# Nanobody design against a Natronorubrum DUF7344 domain-containing protein

Target sequence: MAHDKSDGSSTDGGCELLSSVDGGTETYRRLGLLLDVLSNCHRRFALYYLLEHEVATVEELTQYLLREYQERPSLEHGGGDFDAVHTALVHGTLPKLAGAGIVEYDTRSQMVRYRRCYTELPPLLAACATLEGVSVSVD

Starting nanobody, numbered sequentially like the target rather than by an antibody scheme: QVQLVESGGGLVQAGGSLRLSCAASGFTVSEHIMAWYRQAPGKEREWVAAIAGPRGKTKYADSVKGRFTISRDNAKNTVYLQMNSLKPEDTAVYYCYVLRGNNYWGQGTQVTVSA

Modelled complex:
Amino acid sequence: MAHDKSDGSSTDGGCELLSSVDGGTETYRRLGLLLDVLSNCHRRFALYYLLEHEVATVEELTQYLLREYQERPSLEHGGGDFDAVHTALVHGTLPKLAGAGIVEYDTRSQMVRYRRCYTELPPLLAACATLEGVSVSVD
Amino acid sequence: QVQLVESGGGLVQAGGSLRLSCAASGFTVSEHIMAWYRQAPGKEREWVAAIAGPRGKTKYADSVKGRFTISRDNAKNTVYLQMNSLKPEDTAVYYCYVLRGNNYWGQGTQVTVSA
Repeated sequence: MAHDKSDGSSTDGGCELLSSVDGGTETYRRLGLLLDVLSNCHRRFALYYLLEHEVATVEELTQYLLREYQERPSLEHGGGDFDAVHTALVHGTLPKLAGAGIVEYDTRSQMVRYRRCYTELPPLLAACATLEGVSVSVD
Repeated sequence: QVQLVESGGGLVQAGGSLRLSCAASGFTVSEHIMAWYRQAPGKEREWVAAIAGPRGKTKYADSVKGRFTISRDNAKNTVYLQMNSLKPEDTAVYYCYVLRGNNYWGQGTQVTVSA
């Protein structure tokens, strides 16, 4: 159970961006995946923070979401206080992003690292940020 | 191929210090979440400390805060764990770890703290 020694000549963790062929199934699958990711405000706001900072703790993400939501009272985020948002991040938001290959999420340390596996995601997220009045660094 | 090689373990008296090293190859340590875990006999493996990102953000388990420091040297592709004020309860095999799509572990290095 303890040690998992994998002899892999594999590339970095399945973070290969494959070129899509014109009209191919992968193009539509990738678009559907990214639009699904962007459909939820917890996921969008977590990614706004991670795109700028690259690494965060779950606590930092929770605090950021709460601050941004307080500035947007018309946003129906479904969250509540710190504990409610923190729970949603740990059990829903971050597992979903990790399963999509967009972040690495270490549940024990509660550290989260953004992966740049989808070159399409930053510009899509920037468009979302413009619509939501979120300032994101373009650096 | 991912390889993690720990060193620096040993026997030390309570109150003493040790510095563990984890030399990594096959990937760049600053591009991933790196961590130390430990496993005492008959117990489950537990997380100790982590370091991630280009600026080296760190986090520690409550049981080691203020006593242990994780750091890294990117030029040597090596992660360190400085362990101060050691207690008998710190006795364990210490494992280097990287989260890189999959979980990768070193072979471990024994730390023994005598009363």

All structures and outcomes here are computed predictions, and none comes from measurement.

## Step 1: positions 56 and 103

The binder's CDR2 changes G to A at position 56, and CDR3 changes N to E at position 103. G56 has no lasting contact with the target, and N103 only grazes target D4.

Introducing this pair raises predicted affinity, and the variant becomes the working design. A56 stays out of contact, while E103 forms a salt bridge with target R108, which also gains a hydrogen bond from binder Y37. The new charge pair is the likely cause, though the mutations are not tested separately here.

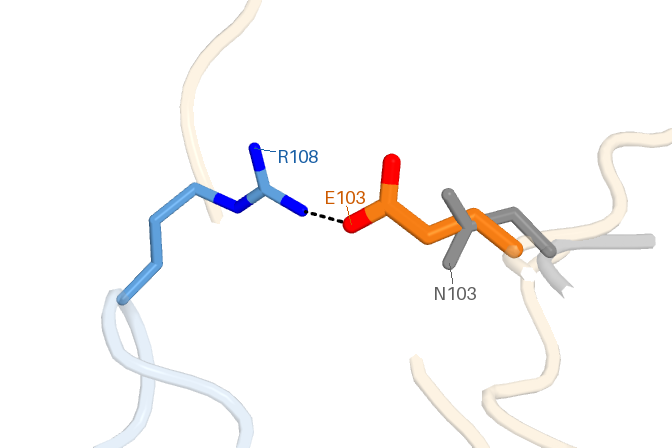
N to E at position 103 beside target R108, with the old side chain gray, the new one orange and the target blue. Here and below, any dashes link polar atoms that lie close in one sampled model; a bond that most other predictions lack is treated as absent in the text.

## Step 2: position 33

The mutation is I to P at position 33, in CDR1. The isoleucine rests against target M111, V112 and R113.

For this mutation, the model expects binding to fall sharply, and it is dropped. The binder can no longer be placed reliably on the target. Proline probably removes useful hydrophobic bulk and constrains the backbone where it meets a target strand.

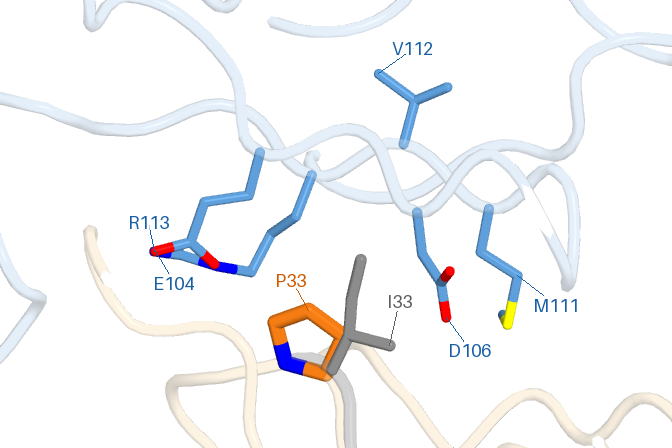
I to P at position 33, overlaid on the earlier pose, with target E104, D106 and M111 to R113.

## Step 3: position 54

CDR2 changes P to R at position 54. The proline lies against the target's E54.

Here is what arginine does in the prediction: it raises affinity, and it joins the working design. R54 makes both a backbone hydrogen bond and a salt bridge to target E54. Elsewhere, binder K59 meets target T57, and binder R100 loses its salt bridge to target D12. Replacing proline frees a backbone NH, so the gain may owe more to the main chain than to the charge.

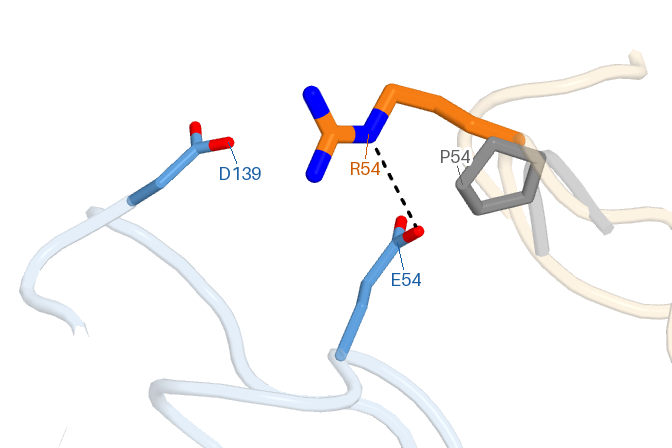
P to R at position 54, with target E54 and D139.

## Step 4: positions 54 and 102

This step combines R to H at position 54 with N to Y at position 102, in CDR3. R54 holds target E54 through backbone and charge, while N102 has no regular partner on the target.

The predicted outcome is essentially no change in affinity, so the working design stands. H54 keeps the backbone bond and replaces the salt bridge with a hydrogen bond, which suggests the charge is dispensable. Y102 finds no partner either.

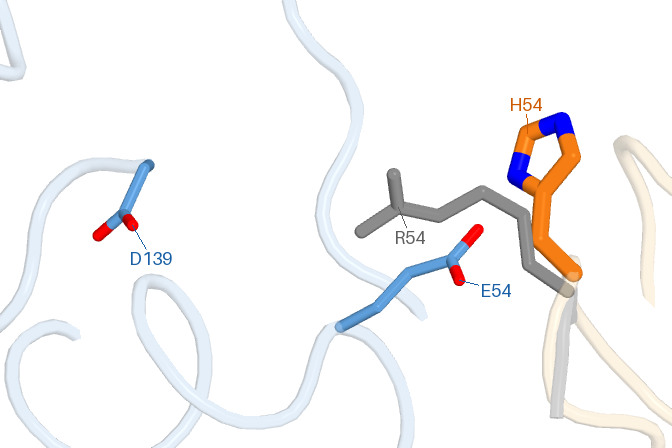
R to H at position 54, with target E54 and D139.

## Step 5: positions 54 and 100

The mutations are R to S at position 54 and R to K at position 100, in CDR3. R54 pairs with target E54, and R100 leans on target G13.

This variant's computed binding is on par with the working design's, and it is not adopted. S54 hydrogen-bonds to target E54 and keeps the backbone bond, while K100 forms a salt bridge with target D12. Binder I33 gains contacts with target E104 and D106, and binder A52 leaves target M111. These exchanges may cancel, or each may matter little.

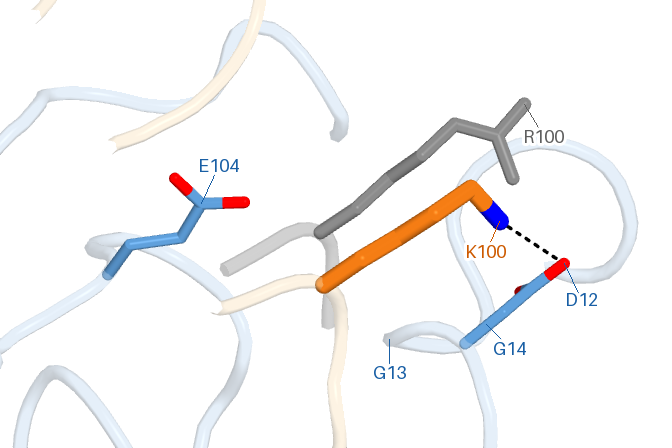
R to K at position 100, with target D12, G13, G14 and E104.

## Step 6: positions 55 and 97

CDR2 changes R to K at position 55, and CDR3 changes Y to V at position 97. R55 brushes target E52 and H53, while the Y97 ring sits against target D106.

Introducing these mutations lowers predicted affinity, and neither is kept. K55 only skims target E54, and V97 makes no sustained contact, although binder I33 gains a backbone bond to target E104. Losing the ring is the likelier cost, since position 55 keeps its charge and has little contact either way.

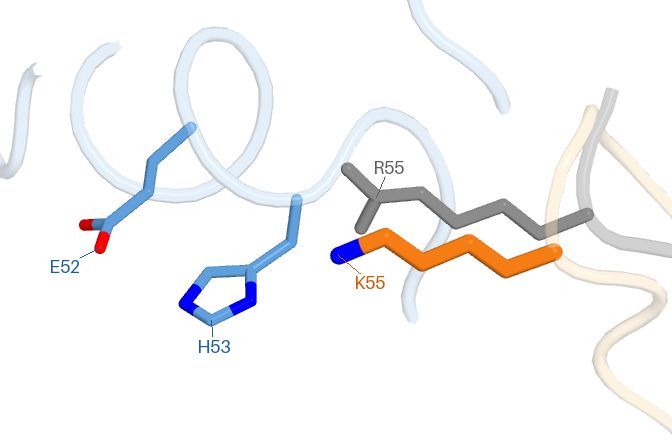
R to K at position 55, with target E52 and H53.

## Step 7: position 100

The mutation is R to E at position 100, reversing the charge of a residue that rests on target G13.

For this reversal, the model expects binding to hold, and the working design is unchanged. E100 lightly touches target G13 and E104, while binder H32 and I33 pick up contacts with target E104 and D106, respectively. Charge at position 100 appears to count for little.

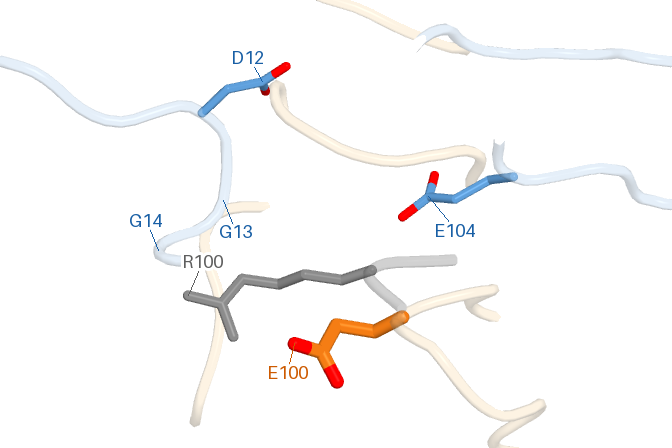
R to E at position 100, with target D12, G13, G14 and E104.

## Step 8: positions 50 and 100

This step pairs A to P at position 50, in CDR2, with R to S at position 100. A50 just reaches target S109 and M111, and R100 lies against target G13.

Together they raise predicted affinity, and both enter the working design. P50 nestles against target S109 and M111, while S100 makes only glancing contacts. Binder W47 now lies against target R108 and hydrogen-bonds to its backbone, and binder I33 gains a backbone bond to target E104. Binder A52 and K57 leave target M111, and binder K59 leaves target T57. A snugger fit around P50 is a plausible reason, but neither mutation is tested alone.

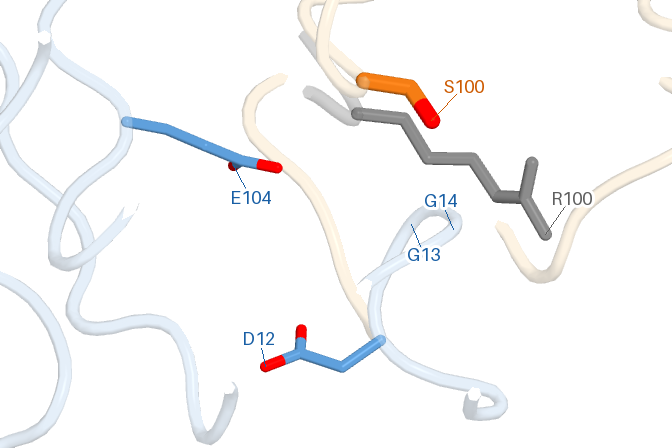
R to S at position 100, with target D12, G13, G14 and E104.

## Step 9: position 97

The mutation is Y to E at position 97. The tyrosine covers target D106 and now hydrogen-bonds to target R108.

The predicted outcome is a loss of affinity, so tyrosine stays. E97 puts a negative charge near target D106, and binder R54 loses its salt bridge. Repulsion probably adds to the cost of removing the aromatic ring.

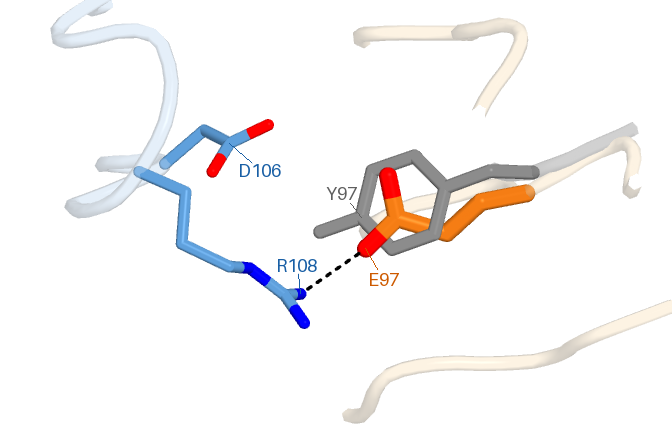
Y to E at position 97, with target D106 and R108.

## Step 10: positions 33 and 99

The mutations are I to M at position 33 and L to F at position 99, in CDR3. I33 contacts target E104 and M111 to R113, and L99 lies along target E104, Y105 and D106.

This variant is predicted to bind more weakly than the working design and is set aside. M33 keeps the backbone bond but loses target R113, F99 touches only target E104, and binder Y97 comes off target D106. Both replacements are hydrophobic, so shape is the likely problem, at either position or both.

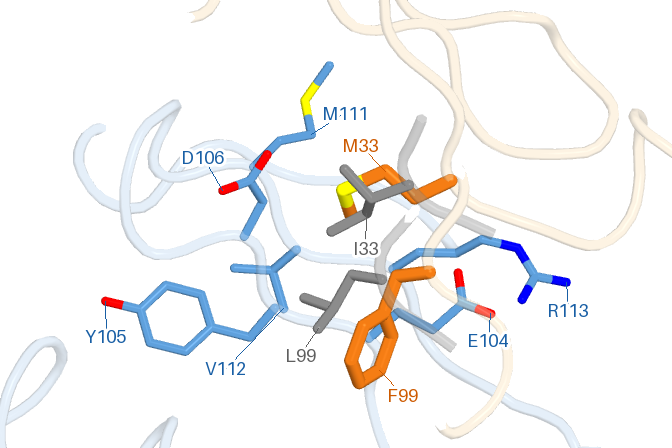
I to M at position 33 and L to F at position 99, with target E104 to D106 and M111 to R113.

## Step 11: positions 50 and 59

CDR2 changes P to Y at position 50 and K to S at position 59. P50 fits against target S109 and M111, and K59 hydrogen-bonds to the backbone of target S109.

Introducing the pair greatly lowers predicted affinity, and it is discarded. No dependable binding arrangement emerges. Tyrosine may be too large for the space, and serine may be too short to replace lysine's hydrogen bond.

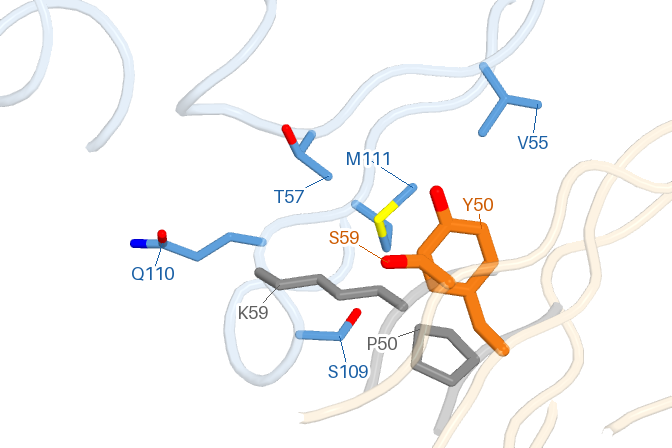
P to Y at position 50 and K to S at position 59, with target V55, T57 and S109 to M111.

## Step 12: positions 53 and 55

The CDR2 mutations are G to L at position 53 and R to L at position 55. G53 grazes target E54, V55 and R113, and R55 skims target E52 to E54.

For this pair, the model expects binding to fall steeply, and the working design stands. The binder's placement becomes uncertain. Glycine may be needed for its small size or its freedom to turn the loop, though the leucine at position 55 could also contribute.

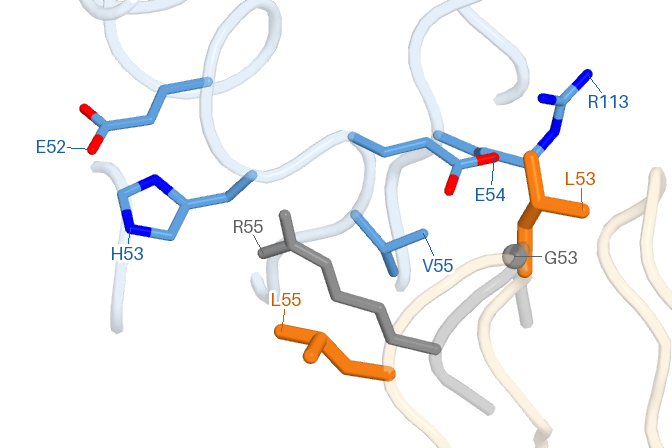
G to L at position 53 and R to L at position 55, overlaid on the earlier pose, with target E52 to V55 and R113.

## Step 13: position 103

The mutation is E to L at position 103. The glutamate forms a salt bridge with target R108 but also sits near the similarly charged target D106.

Here is what leucine does to predicted affinity: it lowers it, so glutamate stays. L103 does not engage the target, binder Y37 and Y97 lose their hydrogen bonds to target R108, and binder R54 loses its salt bridge. E103 seems to organize the contacts around R108, a benefit that outweighs any repulsion from D106.

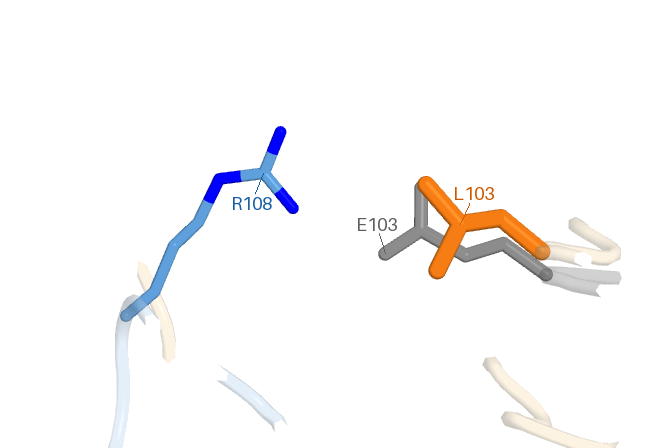
E to L at position 103, with target R108.

## Step 14: positions 97 and 99

CDR3 changes Y to W at position 97 and L to I at position 99. Y97 touches target D106 and R108, and L99 spans target E104 to D106.

The predicted outcome is about the same affinity, and the pair is not carried forward. W97 still covers target D106 but loses the hydrogen bond to R108. I99 touches only target E104, which binder H32 also contacts. Read alongside steps 6 and 9, this suggests that the ring at position 97 matters more than its hydroxyl.

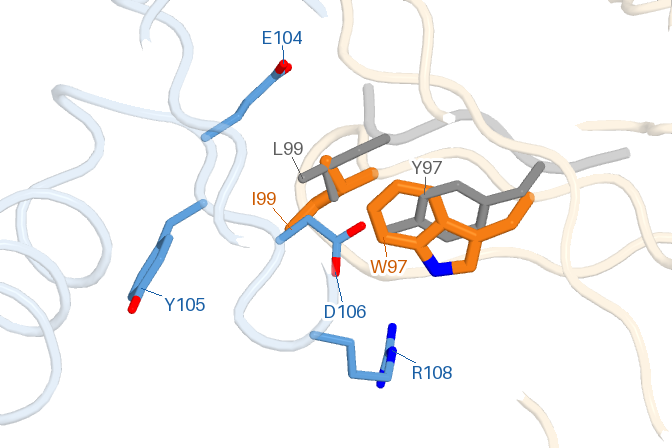
Y to W at position 97 and L to I at position 99, with target E104 to D106 and R108.

## Step 15: positions 54 and 103

The mutations are R to S at position 54 and E to N at position 103. The old residues form salt bridges with target E54 and R108, respectively.

Computed binding for this variant is far weaker than for the working design, and it is dropped. S54 still hydrogen-bonds to target E54, but N103 has no stable partner. Target R108 loses its bond to binder Y37 and its packing with binder W47, though it meets binder W105. Binder K57 also leaves target A56. Steps 5 and 13 point to position 103 as the main cause, although losing both salt bridges may compound the damage.

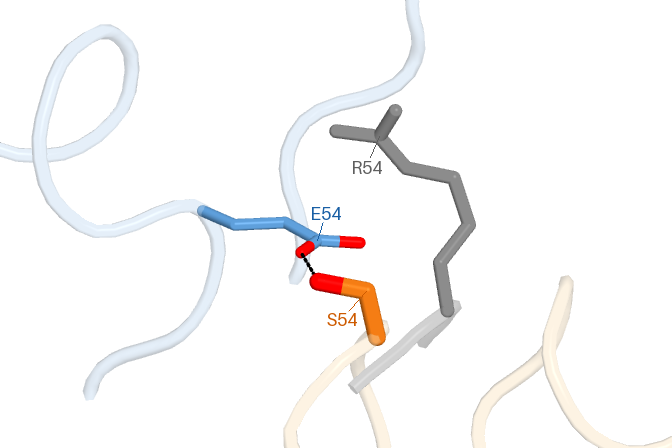
R to S at position 54, with target E54.

## Step 16: positions 54 and 55

CDR2 changes R to L at position 54 and R to N at position 55. R54 bonds to target E54, while R55 only brushes target E52 to E54.

Introducing both keeps predicted affinity about level, and neither is adopted. L54 retains only the backbone bond, N55 grazes target E54, and binder Y97 loses its hydrogen bond to target R108. Tolerance of a nonpolar side chain suggests that position 54 works mainly through its backbone.

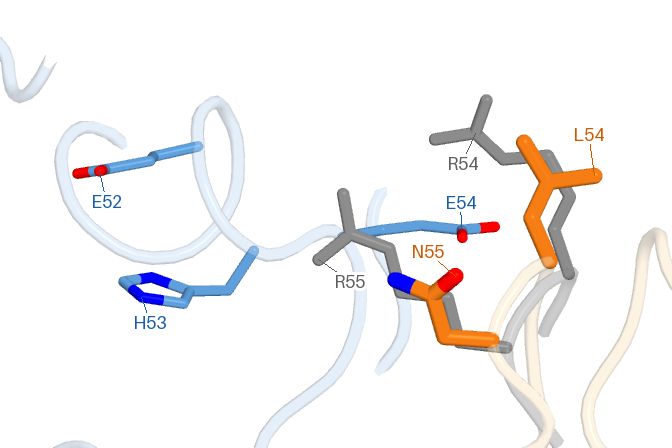
R to L at position 54 and R to N at position 55, with target E52, H53 and E54.

## Step 17: position 33

The mutation is I to K at position 33. The isoleucine makes a backbone bond to target E104 and fits among target E104, M111, V112 and R113.

For lysine, the model expects binding to fall sharply, so isoleucine remains. No convincing complex is predicted. Despite the nearby acid, this site probably needs a hydrophobic side chain, and lysine would bring a positive charge close to target M111 and R113.

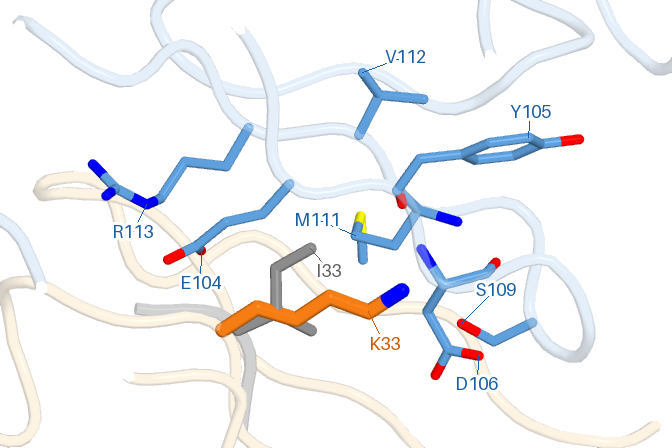
I to K at position 33, overlaid on the earlier pose, with target E104 to D106, S109 and M111 to R113.

## Step 18: positions 54 and 55

The mutations are R to K at position 54 and R to E at position 55. R54 has its backbone bond and salt bridge to target E54, and R55 lightly touches target E52 to E54.

In the prediction, this pair leaves affinity roughly unchanged, and the working design stands. K54 keeps only the backbone bond, E55 skims target E54, and binder Y97 loses its hydrogen bond to target R108. Even an acid is tolerated at position 55, probably because it contacts the target so lightly.

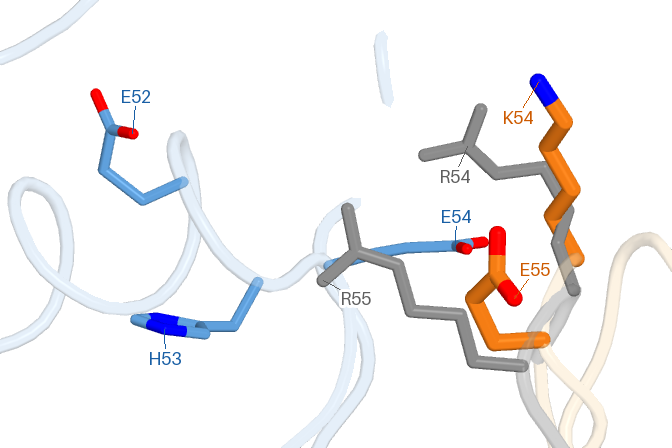
R to K at position 54 and R to E at position 55, with target E52, H53 and E54.

## The final design

The best design is the one from step 8, which carries P50, R54, A56, S100 and E103. It is predicted to bind far better than the starting nanobody, with a confidently modelled interface.

Final sequence: QVQLVESGGGLVQAGGSLRLSCAASGFTVSEHIMAWYRQAPGKEREWVAPIAGRRAKTKYADSVKGRFTISRDNAKNTVYLQMNSLKPEDTAVYYCYVLSGNEYWGQGTQVTVSA

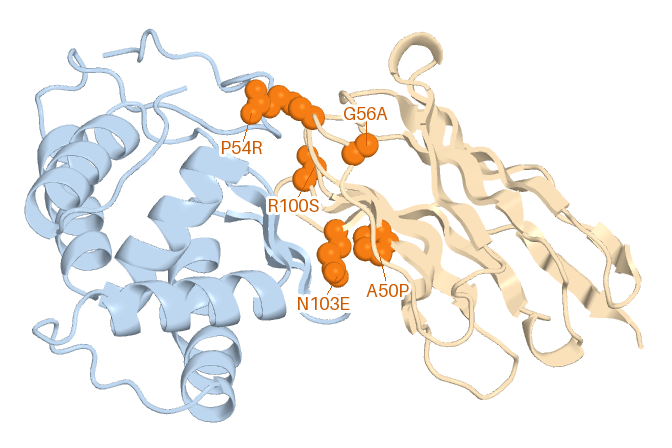
The whole final complex, with the target pale blue, the binder pale orange and the side chains that differ from the start as orange spheres.

## What this target wants from a binder

The predictions favor a binder that surrounds target R108 with an acid at position 103, supported by Y37, W47 and an aromatic residue at position 97 that also covers target D106. They favor isoleucine at position 33 against target M111 to R113, and leucine or perhaps isoleucine at position 99 beside target E104.

In CDR2, the favored arrangement has a compact residue at position 50 against target S109 and M111, glycine at position 53, and K59 bonded to the target's S109 backbone, though these are tested only in paired mutations. Position 54 appears to need a free backbone NH for target E54 more than any particular side chain. Binder positions 55, 100 and 102 look permissive.

The predictions argue against proline or lysine at position 33, proline at 54, glutamate at 97 and losing the acid at 103. Less certainly, they also disfavor bulky residues at positions 50 and 53.